User: The target is a nuclear transport factor 2 family protein from Bacteroidota.

Target sequence: MSNTKTNEILTHHLTAFGNNDLDEIMKDYTEESEVLTIDGAIKGLVLIRNFFAEMFATIPTGSEFEMKQLTIAGNVAHIIWASKSKIAEIPMGSDTFLFEDDKIKTHTVVAYISYK

Starting minibinder: SIYVKVYSILVFYSGGKLTSFFVFVVIYDKDGNEIGEKQVLSKDADYEDDEDYVEIEIEVEDDYGNEVTVYIKVDKKTKEVEIEVEIEEADN

The predicted pose of the binder on its target:
Amino acid sequence: MSNTKTNEILTHHLTAFGNNDLDEIMKDYTEESEVLTIDGAIKGLVLIRNFFAEMFATIPTGSEFEMKQLTIAGNVAHIIWASKSKIAEIPMGSDTFLFEDDKIKTHTVVAYISYK
Amino acid sequence: SIYVKVYSILVFYSGGKLTSFFVFVVIYDKDGNEIGEKQVLSKDADYEDDEDYVEIEIEVEDDYGNEVTVYIKVDKKTKEVEIEVEIEEADN
Repeated sequence: MSNTKTNEILTHHLTAFGNNDLDEIMKDYTEESEVLTIDGAIKGLVLIRNFFAEMFATIPTGSEFEMKQLTIAGNVAHIIWASKSKIAEIPMGSDTFLFEDDKIKTHTVVAYISYK
Repeated sequence: SIYVKVYSILVFYSGGKLTSFFVFVVIYDKDGNEIGEKQVLSKDADYEDDEDYVEIEIEVEDDYGNEVTVYIKVDKKTKEVEIEVEIEEADN
């Protein structure tokens, strides 16, 4: 997968996240997709949608955001970021995305979340 | 002639102030082959940020050693993007 294709999907994903758009962000996933979290793996559209619903509650639209690292390497993208919201301060978060067939196949995520 | 495509310009804010941006550019030869690319995060970029505009300068070396400079001007209100490209031949 080309860097340009990976960039297109990542850009869509980050835009949908910033808009807290559940329907749009879920277009990046399939029933075979997995999100690997600090609490273990979740798989499939139902559980991944629930994951993003909780993330959007924690980081609503209008929250502060800083991208500390963004790297596109073939079918892999990596970000390091920070955020501050009314709900929480997140001094560091990191996501890695493995793309397959123009979708997110595997998504790792860790964030240091300090709730207010 | 070679041409440049800016694939993404992502801009991030905190309280109306720019915190970071990411730009991805690709250089193509006349036949549509990729001959250069660069991924640039704001911490590694030359840019000017004022109330109305972000002006970004990106230098990319193509596969033939020529230096390509891409100037990007982003209007913060309209989100319009102006792009200018300069090419400097390697080794004179």

All structures and binding effects discussed here are predicted, not measured. What does the binder mutation L41Y do in the first round?

Model: Predicted affinity is much lower, so the starting design remains the reference, the best so far on which each round builds. Leucine rests against target M67, K68 and Q69, while tyrosine keeps only Q69, perhaps because its ring fits poorly. Binder S8 gains a hydrogen bond to target T11, but binder Y13 loses its backbone pairing with target F65.

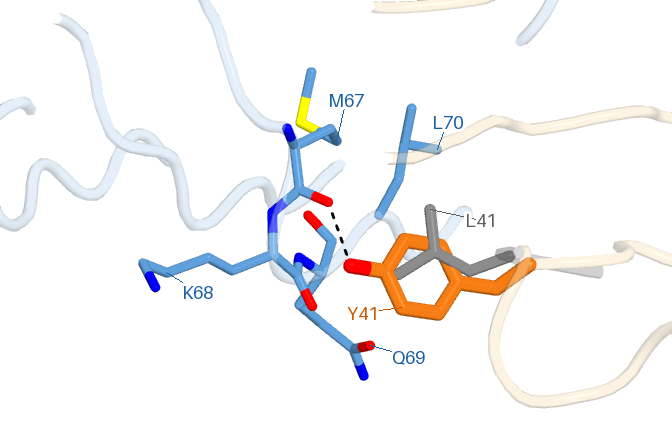
L41Y near target M67, K68 and Q69, with the old side chain gray, the new one orange and target residues blue. Throughout, dashed lines are the polar contacts of just the one model drawn; the description keeps to bonds found in a majority of the models.

User: What about S14I, F24Y and E37G together?

Model: They bring a large predicted loss. In the reference, binder S14 and E37 hydrogen-bond to target E64 and N3 respectively, and binder F24 lies against target N3, T4 and N7. Isoleucine and glycine cannot make those side-chain bonds, but the variant has no reliable pose to show which change matters.

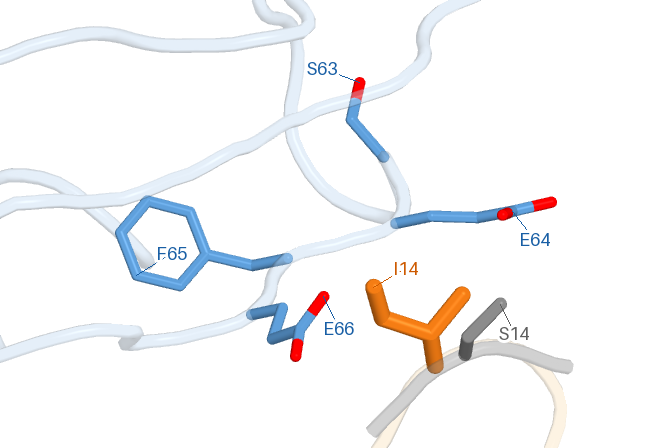
S14I laid onto the reference pose, beside target E64 and F65.

User: And Y7L with S8P?

Model: The pair is predicted to be deleterious. Binder position 7 keeps target T4 and adds N7, but proline gives up serine's hydrogen bond to target N7. Lacking a backbone NH, it may also disturb the binder's first strand.

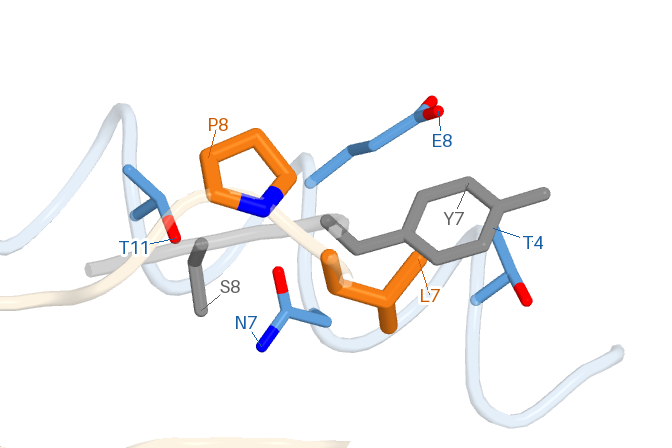
Y7L and S8P near target T4, N7 and T11.

User: How does L41K fare?

Model: Predicted affinity is far lower. Lysine trades leucine's packing for a salt bridge with target E66 and a hydrogen bond to the target M67 backbone. The binder shifts, and its F12 loses target M67. The new polar contacts apparently cannot replace the nonpolar fit.

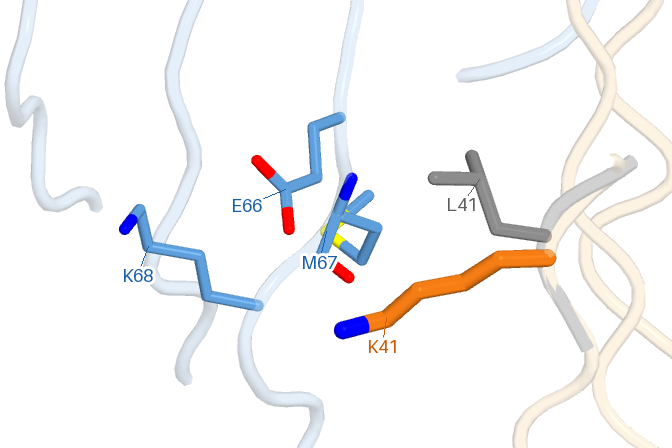
L41K near target E66, M67 and K68, with the old binder laid onto the new pose.

User: What does F24T do?

Model: It is predicted to be strongly deleterious. Phenylalanine covers N3, T4 and N7 on the target helix, and with threonine the binder cannot be placed confidently. A small polar side chain probably cannot supply the ring's broad surface.

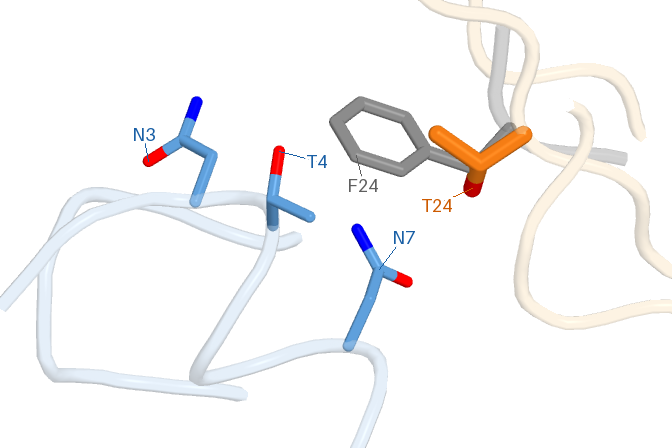
F24T beside target N3, T4 and N7.

User: How about S14K, T19Y and Q39N?

Model: This round gives a large predicted loss. In the reference, binder S14 hydrogen-bonds to target E64, and binder T19 and Q39 to the backbones of target F65 and I72. Altered side-chain lengths could break these bonds, though the new pose is too uncertain to tell.

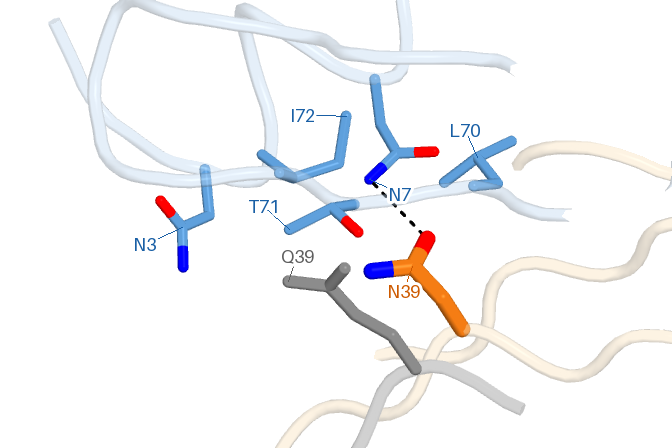
Q39N near target L70, T71 and I72.

User: What happens with L10I and L41W?

Model: Predicted affinity is much lower. Binder L10 only grazes target T11, L14 and L70, while binder L41 sits against target M67, K68 and Q69. No dependable pose emerges. A poor fit for tryptophan would agree with the earlier mutations at 41, but L10I may contribute.

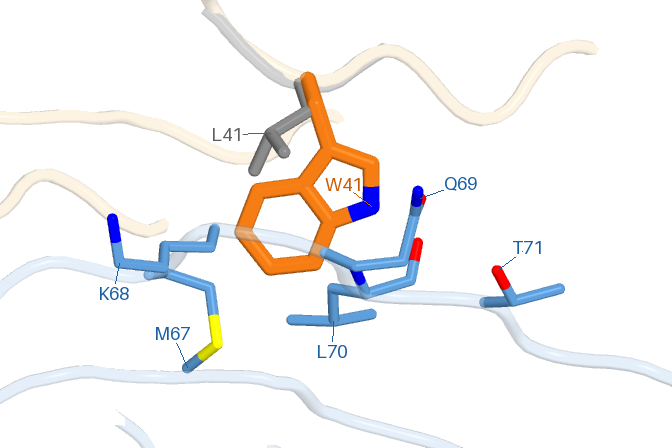
L41W laid onto the reference pose, near target M67, K68 and Q69.

User: And L10M, S20V and F24R?

Model: Together they are predicted to be highly deleterious. Valine lacks the hydroxyl that bonds binder S20 to the target M67 backbone, and arginine replaces the ring on the target helix with a flexible, charged chain. Without a trustworthy pose, these are only possible causes.

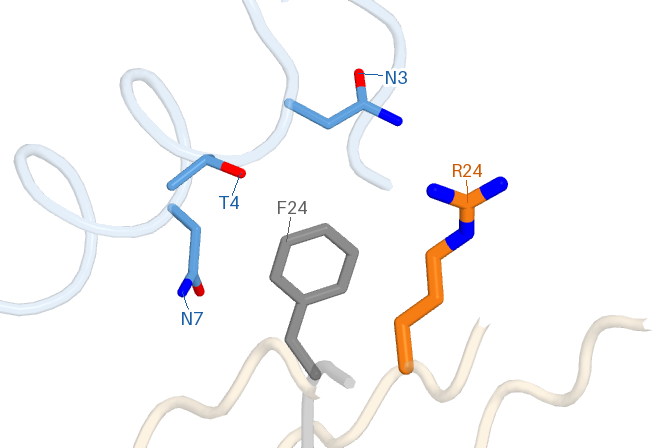
F24R beside target N3, T4 and N7.

User: What is the effect of F22H?

Model: Predicted affinity is lower. Phenylalanine touches target L70 and I72, whereas histidine reaches only L70, and binder Y13 loses its backbone bond to target F65. The more polar ring probably suits this hydrophobic patch less well.

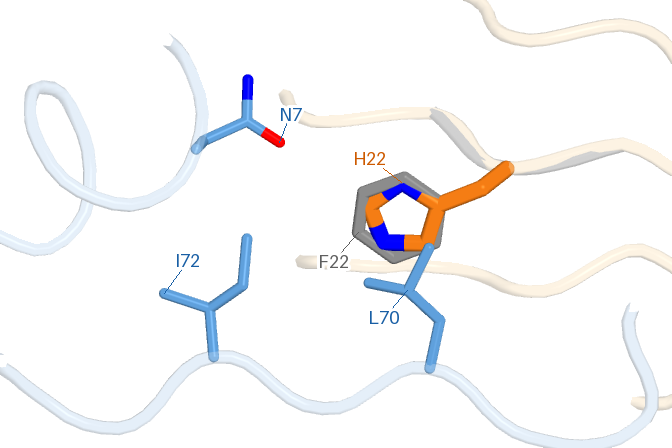
F22H near target L70 and I72.

User: How do S8D and E80D do?

Model: There is a predicted loss. Binder position 8 exchanges its hydrogen bond to target N7 for a bond and packing with target T11. Binder position 80 makes no lasting target contact either way, so S8D is the likelier cause, though it is not isolated.

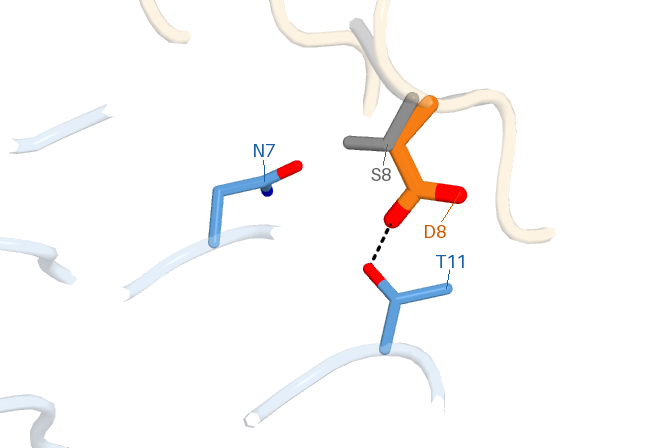
S8D beside target N7 and T11.

User: What about S8R alone?

Model: Predicted affinity is far lower. Serine hydrogen-bonds to target N7, while the arginine variant finds no convincing pose. There may be too little room against the helix for such a long side chain.

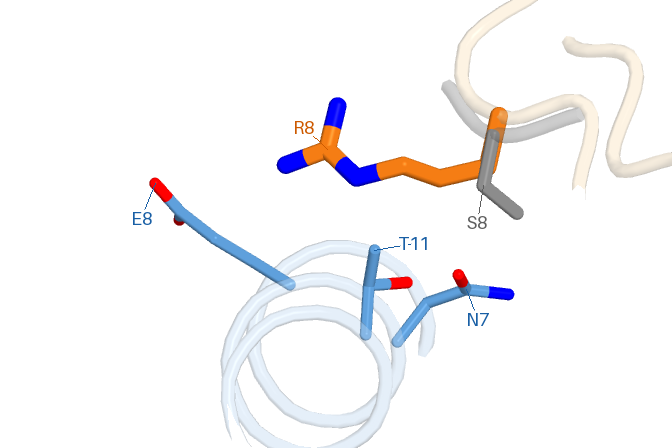
S8R near target N7, E8 and T11.

User: And F12L with L41H?

Model: The predicted loss is large, so the starting design is still the reference. Binder F12 contacts target F65 and M67, and binder L41 also meets M67. Shrinking one and making the other polar may weaken this cluster, but the new contacts cannot be assigned reliably.

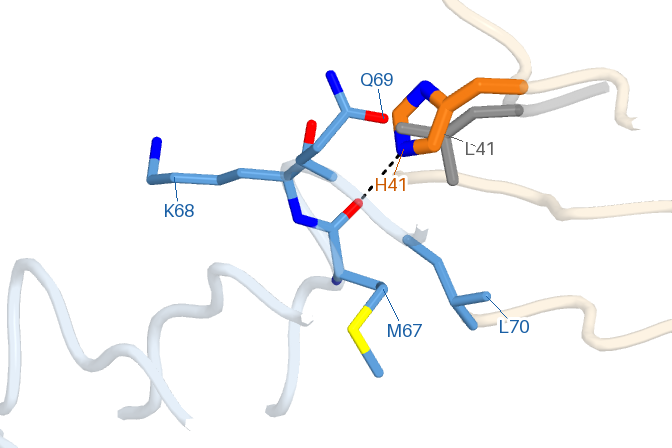
L41H near target M67, K68 and Q69.

User: What comes of Y7E, F22V and V60A?

Model: Predicted affinity is higher, and all three mutations enter the reference. Glutamate touches target T4 as tyrosine does, binder position 22 moves from target L70 and I72 to M67 and L70, and binder position 60 has no stable target contact. Binder Q39 gains packing with target L70, but binder Y13 loses its backbone bond, and binder T19 and S20 lose packing with target E66 and M67. These contacts do not explain the gain.

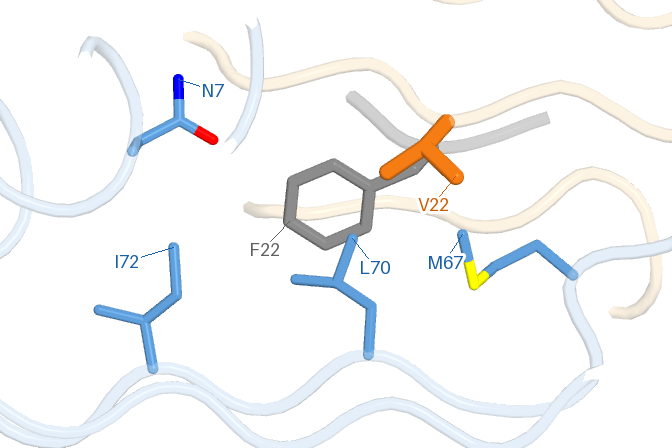
F22V near target M67, L70 and I72.

User: On that reference, what do F12I and E37V do?

Model: They are predicted to be strongly deleterious. They remove the ring against target F65 and M67 and a carboxylate able to hydrogen-bond to target N3. Either could matter, and the variant's placement is uncertain.

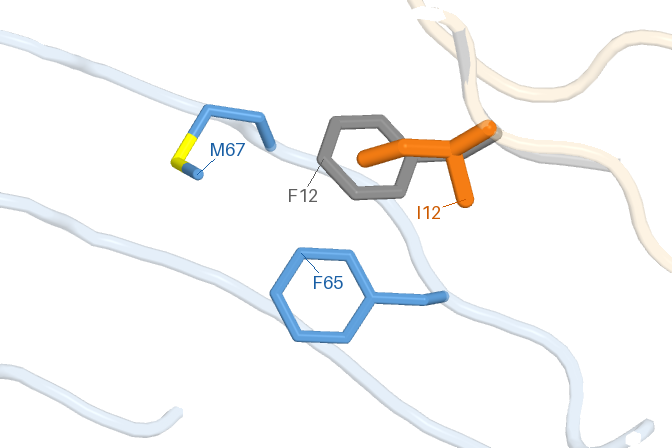
F12I laid onto the reference pose, beside target F65 and M67.

User: How does S14Y fare?

Model: Predicted affinity is much lower. Serine touches target E64, and tyrosine adds target S63. Binder S8 and Q39 also gain hydrogen bonds, and binder L41 gains target K68. The contacts leave the loss unexplained, and show that adding contacts need not improve a design.

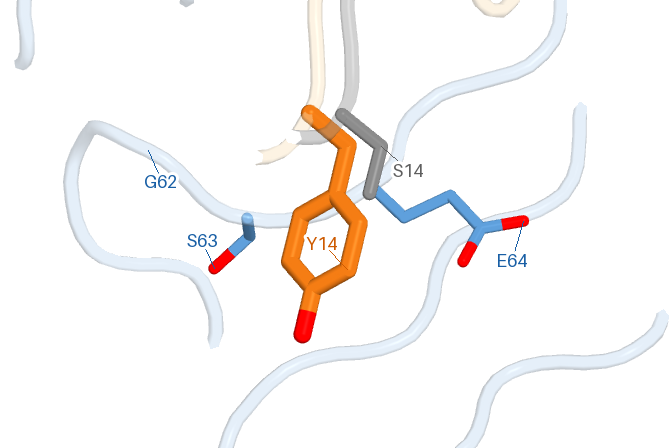
S14Y beside target G62, S63 and E64.

User: What about F12W?

Model: It is predicted to be beneficial and joins the reference. Tryptophan meets the same target residues as phenylalanine, F65 and M67, and binder Q39 gains a hydrogen bond to the target L70 backbone. The larger ring plausibly covers this hydrophobic surface more fully.

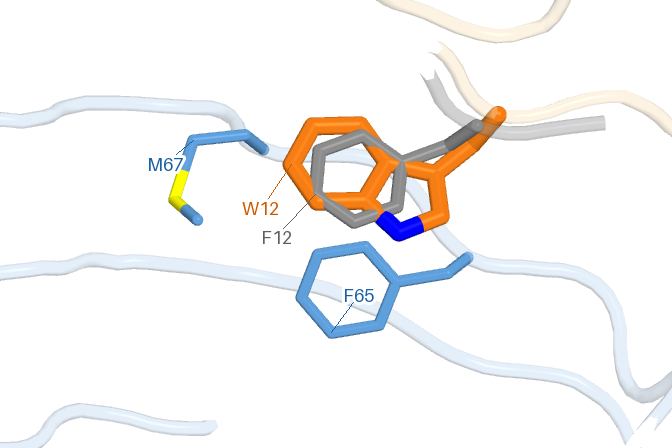
F12W beside target F65 and M67.

User: And E7L, L10V and Q39P?

Model: They give a large predicted loss and are not kept. Binder position 7 still touches target T4, position 10 keeps target T11 but loses L14, and proline rests on target L70 without glutamine's hydrogen bond. Binder W12 picks up target L14 and binder S8 and S14 gain hydrogen bonds, while binder F24 loses target T4. Proline may distort the third strand, but its effect is not isolated.

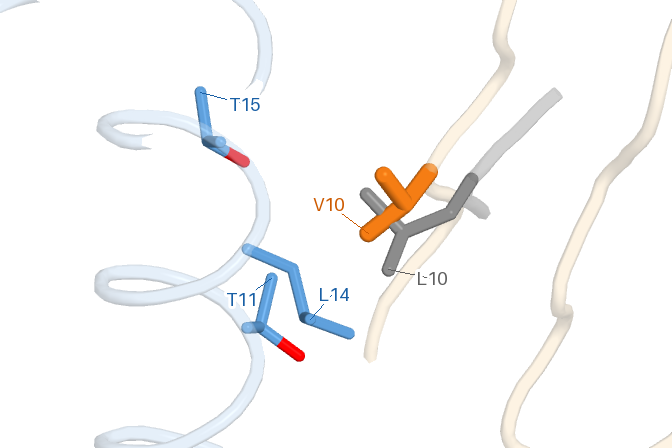
L10V near target T11, L14 and T15.

User: What do V22F and Q39S do?

Model: The result is a predicted gain, and both are carried forward. The restored phenylalanine spans target L70 and I72 in place of M67 and L70, while serine gives up glutamine's contacts with target L70. Binder Y13 again pairs with the target F65 backbone, binder S8 bonds to target T11, and binder T19 replaces S20 against target E66. The ring may seat better beside a smaller neighbor, though neither mutation can take sole credit.

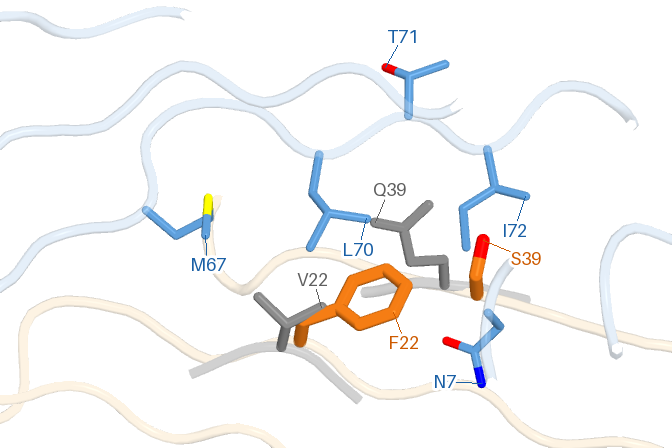
V22F and Q39S near target M67, L70 and I72.

User: How about W12F with A60V?

Model: Predicted affinity is far lower, so the reference stands. Phenylalanine still meets target F65 and M67, and binder position 60 still lacks a steady contact, but binder F22 and F24 both lose target I72. The earlier gain from F12W alone points to the smaller ring, although A60V may contribute.

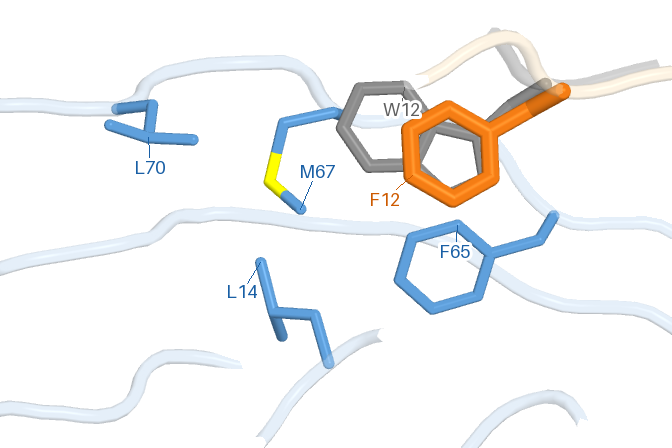
W12F near target L14, F65 and M67.

User: Which design is best overall?

Model: It is the one carrying Y7E, F12W, Q39S and V60A, with a confidently modelled interface and much higher predicted affinity than the start.

Final sequence: SIYVKVESILVWYSGGKLTSFFVFVVIYDKDGNEIGEKSVLSKDADYEDDEDYVEIEIEAEDDYGNEVTVYIKVDKKTKEVEIEVEIEEADN

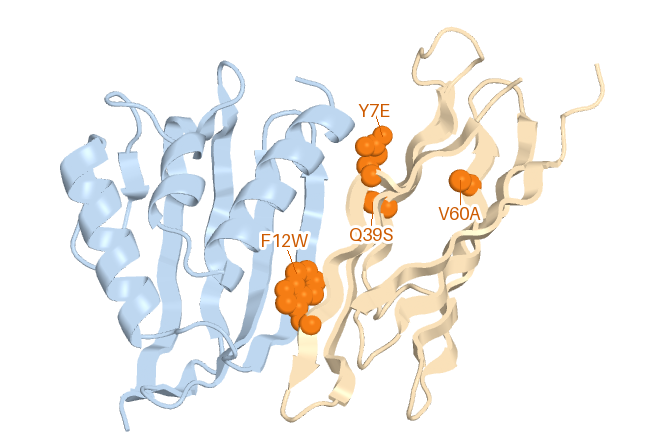
The final complex, with the target pale blue, the binder pale orange and side chains that differ from the start as orange spheres.

User: What does this target want from a binder?

Model: The predictions favor hydrophobic side chains along the target's strand: tryptophan at binder position 12 against target F65 and M67, leucine at 41 against target M67 and Q69, and a nonpolar residue at 22 against target L70. Phenylalanine at 22 also reaches target I72, though valine appears in an improved design too. At binder position 24, they favor phenylalanine across target N3, T4 and N7.

Around these, the best model keeps small polar residues. Binder S8 hydrogen-bonds to target N7 and T11, binder S14 to target E64, and binder T19 and S20 to the target's strand backbone. Binder Y13 pairs with target F65 backbone to backbone, and binder E37 bonds to target N3. The separate value of Y7E, Q39S and V60A is unknown.

On the binder, the predictions disfavor arginine at 8, tyrosine at 14, histidine at 22, threonine at 24, and tyrosine or lysine at 41. Proline in the contacting strands also looks unfavorable, although it appears only alongside other mutations.